Student: The target is a parallel beta helix pectate lyase-like protein from Collimonas sp. PA-H2: MTIHAGWRGVVMGGGGNVLRDSTIDVDGHTAVYMYGPGSIIENNTIIIHRNGDAKPFDAAIKLRDAHGAVVRNNRIIYKGGWLGKAPAAVNLLDSTDVLIEGNTVENFDKLVRINGDSKYAEKDNSLK

The starting nanobody, numbered sequentially, is: EVQLVESGGGLVQAGGSLRLSCVASGITSDIDVYAWYRQPPGNERDWVATIEDKHAEYADSVKGRFTVSRDNAKNTLYLQMNSLEPEDTATYYCWDFFQDIWGQGTLVTVSS

Co-folded model of the target and the binder:
Amino acid sequence: MTIHAGWRGVVMGGGGNVLRDSTIDVDGHTAVYMYGPGSIIENNTIIIHRNGDAKPFDAAIKLRDAHGAVVRNNRIIYKGGWLGKAPAAVNLLDSTDVLIEGNTVENFDKLVRINGDSKYAEKDNSLK
Amino acid sequence: EVQLVESGGGLVQAGGSLRLSCVASGITSDIDVYAWYRQPPGNERDWVATIEDKHAEYADSVKGRFTVSRDNAKNTLYLQMNSLEPEDTATYYCWDFFQDIWGQGTLVTVSS
């Protein structure tokens, strides 16, 4: 599946959501927002085009109350201009037991930013 | 359908306090991300604060002086502004992240 969107791409709630094998290409600083436990985001290409300064709450993938979530084998690309700050690739809010593995992350300021009571494990991710 | 209306702006002396309100009317979401922005005269909109669920974040220029909060029963977002400085003079806007909707703004003027 391929999604081209303005401000943001995919918003899903209720838990147990799966986004896989998709291309999400947005003009904003957030492509995926998921809330609820057990979400899986895998094997996607996620592209952020937004120019301008990212804010602390921005991220290509935002997870909230996403206990047990898995973010795996994604290619996450920031294509914003030289004049702004890039967001984090993944932002976690009140999310525990999260696994972030095997992602290729290009031109983001950092791989993961955590907020609230969040805990994650990371393995085999590439930044830049 | 959904509208955001700011209120509570006005003229205040430096060192004073104001509380801004942003009321959401129409069909609203149970899980919302809201922000306050401000536009100083002759300048671009600047980010002030964001509240995501119960987590608040602030621009460095307002940390310790401003507090964002939410009352879900009233569908109202608040910005408590303390220790106001002339540099805080701006039109203040609330913003709904999910719907990408802005209010019309409320003017705050801080005189020395």
């Amino acid at each position: 599946m391929t999604i081209h969107a303005g401000w943001r791409g995919v918003v899903m709630g209720g838990g147990g959501n799966v986004l896989r094998d998709s291309t999400i290409d947005v003009d904003g600083h957030t492509a995926v927002y998921m809330y609820g436990p057990g979400s899986i985001i895998e094997n996607n290409t996620i592209i952020i085009h937004r120019n301008g300064d990212a804010k602390p709450f921005d991220a290509a993938i935002k997870l909230r109350d996403a206990h047990g979530a898995v973010v795996r084998n994604n290619r996450i690309i920031y294509k914003g201009g030289w004049l702004g700050k890039a967001p984090a690739a993944v932002n976690l809010l009140d999310s525990t037991d999260v696994l972030i593995e095997g992602n290729t992350v290009e031109n983001f300021d950092k791989l993961v930013r955590i907020n609230g009571d969040s805990k994650y494990a990371e393995k085999d991710n590439s930044l830049k | 359908e959904v509208q955001l209306v700011e209120s509570g702006g006005g003229l205040v002396q430096a060192g004073g306090s104001l509380r801004l309100s942003c009321v959401a009317s129409g069909i609203t979401s149970d899980i919302d991300v809201y922000a306050w922005y401000r536009q100083p005269p002759g300048n671009e909109r600047d980010w002030v604060a964001t509240i995501e669920d119960k987590h608040a974040e602030y621009a460095d220029s307002v940390k310790g002086r401003f507090t964002v909060s939410r009352d879900n029963a009233k569908n109202t977002l608040y910005l408590q502004m303390n220790s106001l400085e002339p540099e805080d003079t701006a039109t203040y806007y609330c913003w709904d992240f999910f719907q990408d909707i802005w209010g019309q703004g409320t003017l705050v003027t801080v005189s020395s």

Tutor: All structures and binding effects here are computed predictions, not measurements.

Student: What does E57D+F98L do to the nanobody?

Tutor: In CDR2, E57 touches target P56, hydrogen-bonds to F57 and N115, and forms a salt bridge with R113. In CDR3, F98 meets target R8, V11 and Y33. Predicted binding is about unchanged. D57 keeps only P56 and L98 only V11, but binder F97 gains target F57 and K62, perhaps compensating. The start remains the working design.

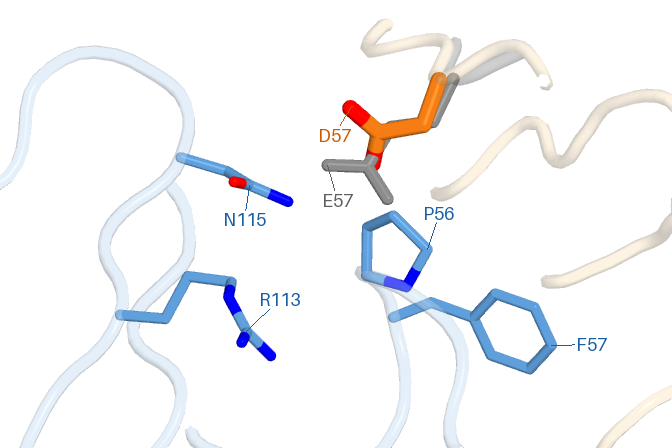
E57D near target P56, F57, R113 and N115, with the old side chain gray, the new orange and target residues blue. These views use one predicted model apiece and draw its polar contacts as dashes; the text follows the consensus of the predictions, so the two can differ.

Student: What about V33K+F97I?

Tutor: V33, in CDR1, rests against target Y33, while F97 lies against target W7, R8, T30 and Y33. Predicted binding is far weaker, with no reliable pose. Losing the aromatic ring or adding charge near target K62 and R64 could be responsible.

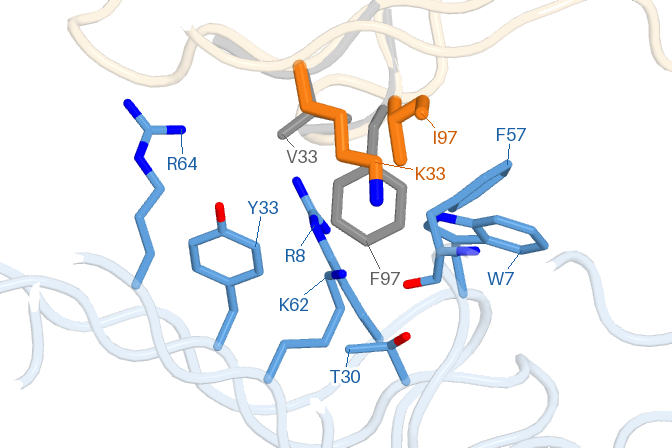
V33K+F97I overlaid on the working design's pose, near target W7, R8, T30 and Y33.

Student: And K54R+H55F, in CDR2?

Tutor: K54 has no steady partner; H55 touches target L93 and hydrogen-bonds to N115. The modelled interaction stays similar. R54 pairs with target D94 and F55 meets L93 and G116, but lost hydrogen bonds may offset this.

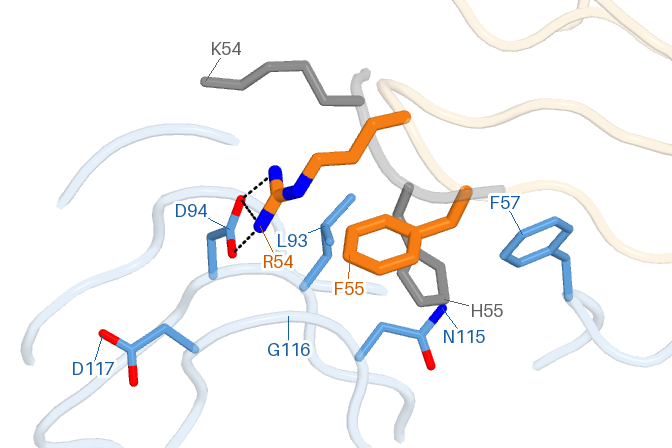
K54R+H55F near target L93, D94, N115 and G116.

Student: How does E57D+D100P fare?

Tutor: E57 holds target R113 and N115, while D100, in CDR3, only grazes target W7. The modelled interaction gets much weaker, and its pose is uncertain. Since D57 was tolerated earlier, proline is the likelier cause, perhaps by constraining the loop.

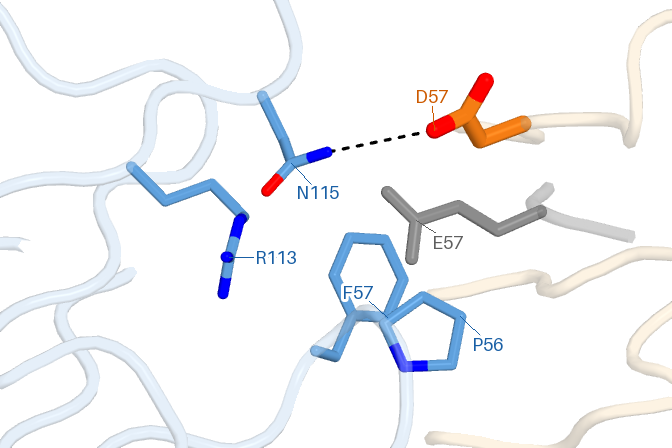
E57D near target P56, F57, R113 and N115.

Student: What happens with E52L+F97P?

Tutor: E52, in CDR2, forms a salt bridge with target K62, hydrogen-bonds to Y33 and touches L93. F97 covers the target's W7 patch. Predicted binding is far weaker, without a dependable pose. Losing either the charge pair or the ring might explain it.

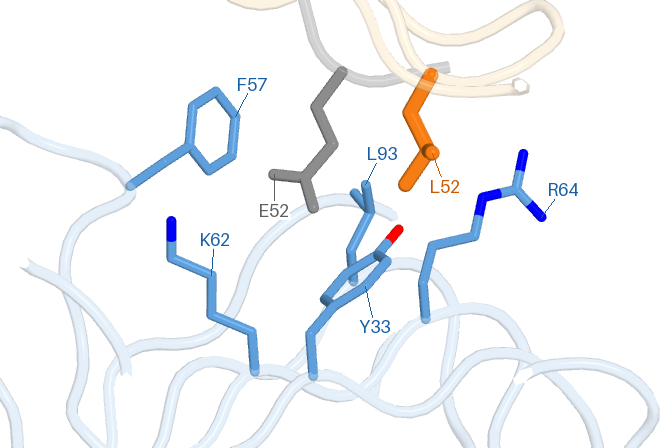
E52L near target Y33, K62 and L93.

Student: And H55F alone?

Tutor: This removes the histidine that contacts target L93 and hydrogen-bonds to N115. Predicted binding holds level. Phenylalanine lies against both and adds G116, so that hydrogen bond appears dispensable.

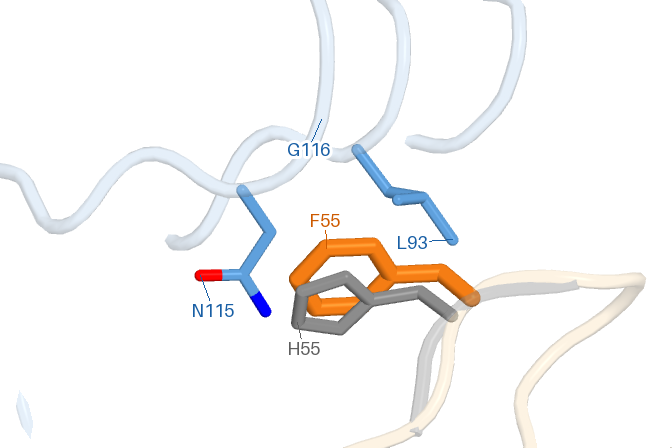
H55F near target L93, N115 and G116.

Student: What does E52A+Q99G do?

Tutor: E52 engages target K62 and Y33; Q99, in CDR3, just brushes target R8. The modelled interaction becomes far weaker, with no trustworthy pose. Alanine cannot replace glutamate's polar bonds, though glycine may also loosen the loop.

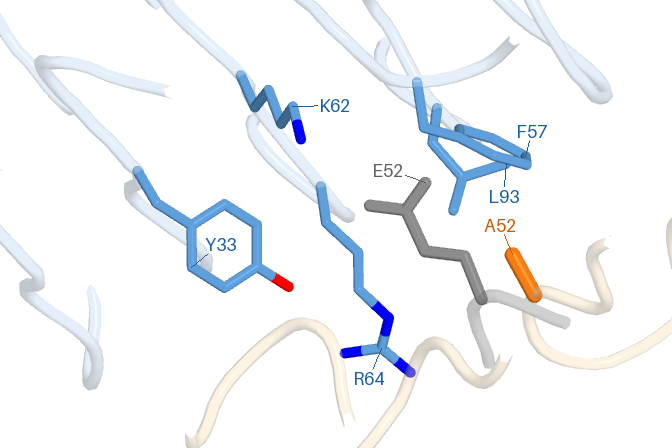
E52A near target Y33, K62 and L93.

Student: How about E52L+F97V?

Tutor: These again replace the partner of target K62 and the ring against target W7. Predicted binding is much weaker, and no convincing pose emerges. Both positions look sensitive, but neither is changed alone.

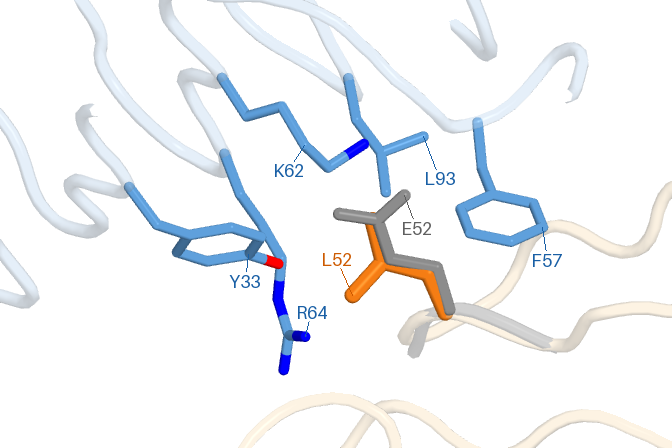
E52L overlaid on the working design's pose, near target Y33, K62 and L93.

Student: What comes of I31V+D100Y?

Tutor: I31, in CDR1, touches target Y35, and D100 skims target W7. There is little change in predicted binding. V31 meets target Y33 and Y35, and Y100 settles against W7, without a net benefit.

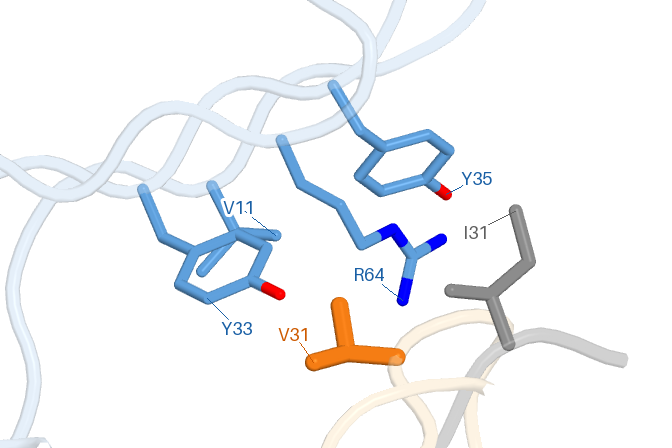
I31V near target Y33 and Y35.

Student: And D100N?

Tutor: The aspartate makes only glancing contact with target W7. With this replacement, the modelled interaction gets stronger. N100 rests against W7, and binder F97 gains a backbone hydrogen bond to W7 and contact with target F57. A small, neutral amide may help CDR3 settle. This becomes the working design.

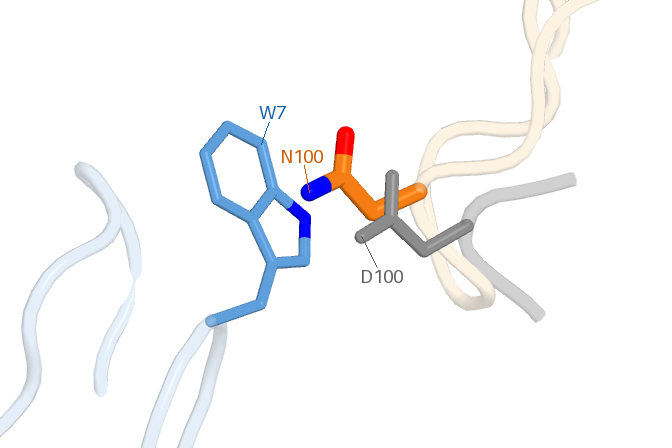
D100N beside target W7.

Student: What does D30P do in CDR1?

Tutor: D30 lightly brushes target Y35 and R64. Predicted binding is essentially the same. Proline makes equally faint contacts, suggesting that the position contributes little in this design.

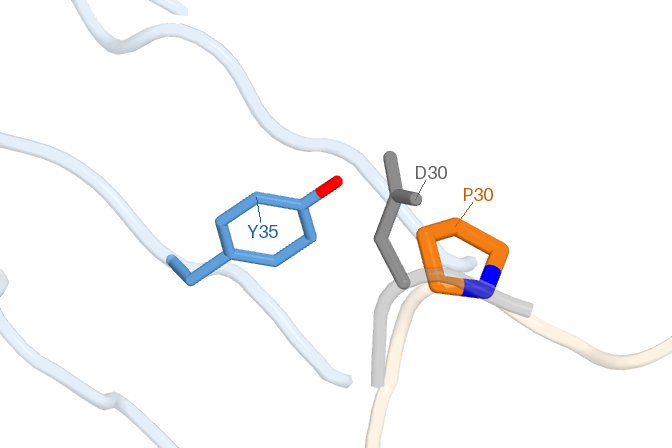
D30P beside target Y35.

Student: How does D32L+F98L turn out?

Tutor: D32, in CDR1, grazes target R64. F98 touches target R8, V11 and Y33, with a backbone hydrogen bond to R8. Predicted binding is stronger, and both replacements enter the working design. L32 has no steady partner, L98 keeps only V11, and binder V33 regains a contact with target Y33. These contacts do not explain the gain.

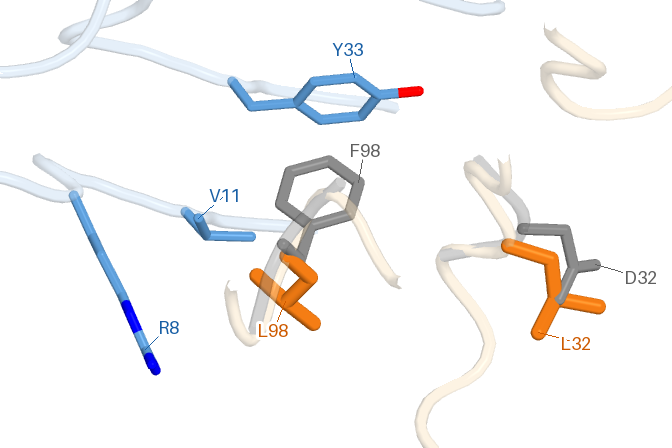
D32L+F98L, with target R8, V11 and Y33.

Student: What about Y34L+F97W?

Tutor: Y34, in CDR1, has no steady target contact, and F97 now touches target T30, F57 and K62. The modelled interaction gets stronger, so the working design takes both. W97 keeps those partners, adds R8 and Y33, and its backbone hydrogen-bonds to W7 and R8. The larger ring probably fills this patch better, although L34, still making no steady contact, could help indirectly.

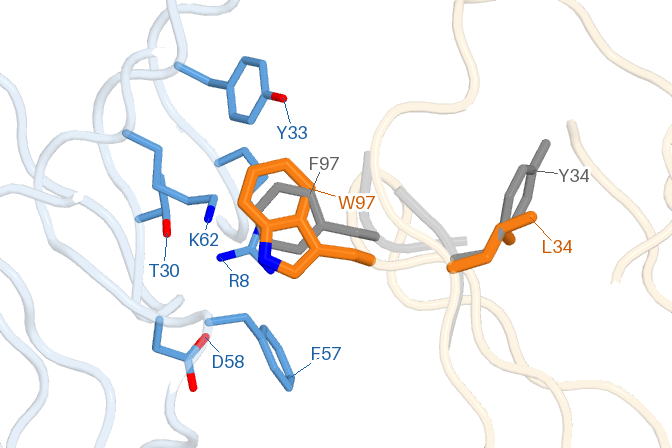
Y34L+F97W, with target R8, T30, Y33, F57 and K62.

Student: And D30P+H55Y?

Tutor: D30 now hydrogen-bonds to target Y35, and H55 touches target L93 and N115. Predicted binding is weaker. Y55 gains a hydrogen bond to target D94, but P30 loses the one to Y35, and binder W97 lets go of target F57 and K62. Proline may cost more now that D30 has a partner, or tyrosine may shift the fit.

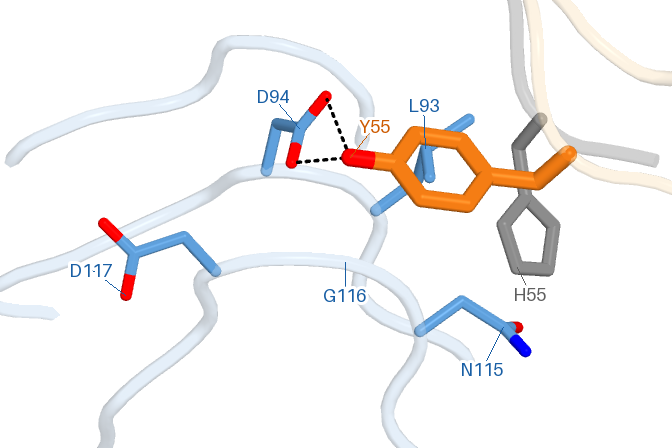
H55Y near target L93, D94, N115 and G116.

Student: What does L98V do?

Tutor: In the working design, L98 leans on target R8. The modelled interaction gets weaker. Valine only skims target W7 and R8, and binder D30 loses its bond to target Y35. The shorter side chain probably lacks the reach.

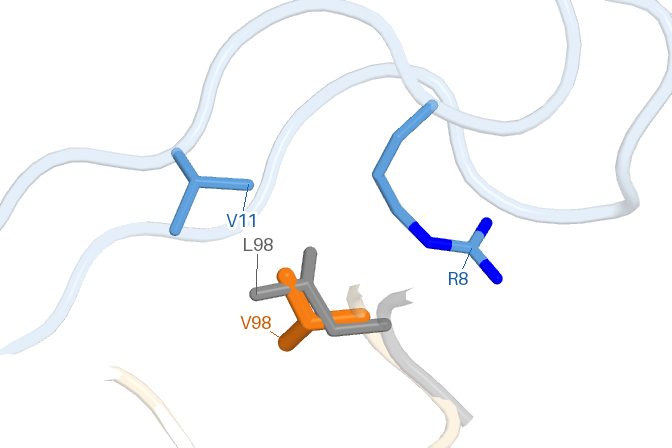
L98V near target R8 and V11.

Student: How does D30E+L32V fare?

Tutor: D30 bonds to target Y35, and L32 now lies against target Y33 and Y35. Predicted binding comes out weaker. E30 has no steady contact and V32 keeps only Y33. Both lose Y35, suggesting that side-chain length matters here.

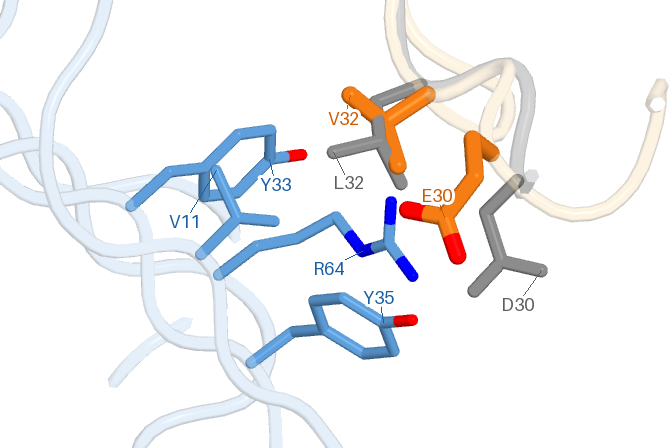
D30E+L32V near target Y33 and Y35.

Student: And D30Y+W97I?

Tutor: D30 holds target Y35, while W97 spans target R8, T30, Y33, F57 and K62. The modelled interaction is weaker. Y30 finds no steady partner, and I97 retains just a backbone hydrogen bond to target W7. Losing the broad ring is a plausible cause, though the lost Y35 bond may contribute.

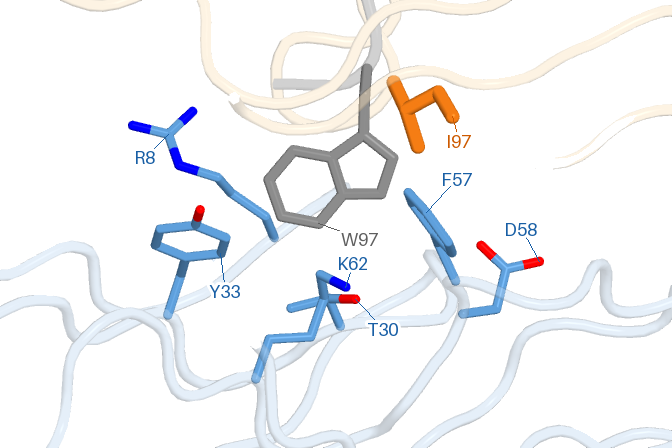
W97I near target R8, T30, Y33, F57 and K62.

Student: Which design is best overall?

Tutor: The working design with D32L+Y34L+F97W+F98L+D100N. Its predicted binding is far stronger than the start's, and its interface is modelled with confidence. Its sequence is: EVQLVESGGGLVQAGGSLRLSCVASGITSDILVLAWYRQPPGNERDWVATIEDKHAEYADSVKGRFTVSRDNAKNTLYLQMNSLEPEDTATYYCWDWLQNIWGQGTLVTVSS

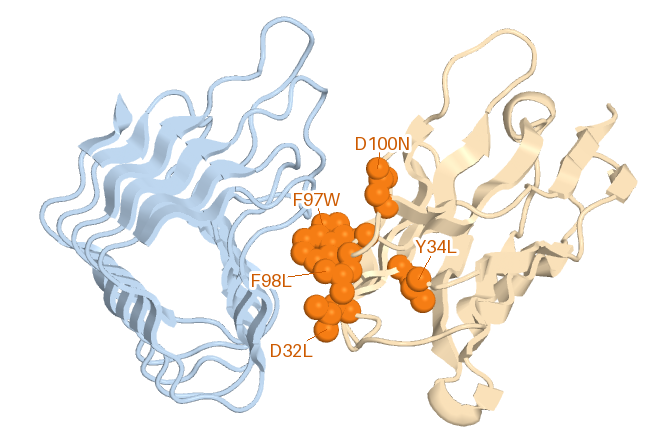
The final complex, with the target pale blue, the binder pale orange and side chains that differ from the start as orange spheres.

Student: What does this target want from a binder?

Tutor: The predictions favor a large aromatic at binder position 97, spanning target R8, T30, Y33, F57 and K62, and glutamate at 52 to engage target K62 and Y33. Both conclusions rest on paired replacements. They also favor leucine at 98 against target R8, asparagine at 100 against W7, and aspartate at 30 with leucine at 32 around Y35.

Binder W47, T50 and W95, never varied, surround target F57. Binder position 55 accepts histidine or phenylalanine against target L93, and E57 pairs with target R113, though aspartate is tolerated there in one combination.

The choices to avoid are those accompanying weaker predicted binding: nonaromatic residues at 97, nonpolar ones at 52, valine at 98, probably proline at 100, and replacements that give up contact with target Y35.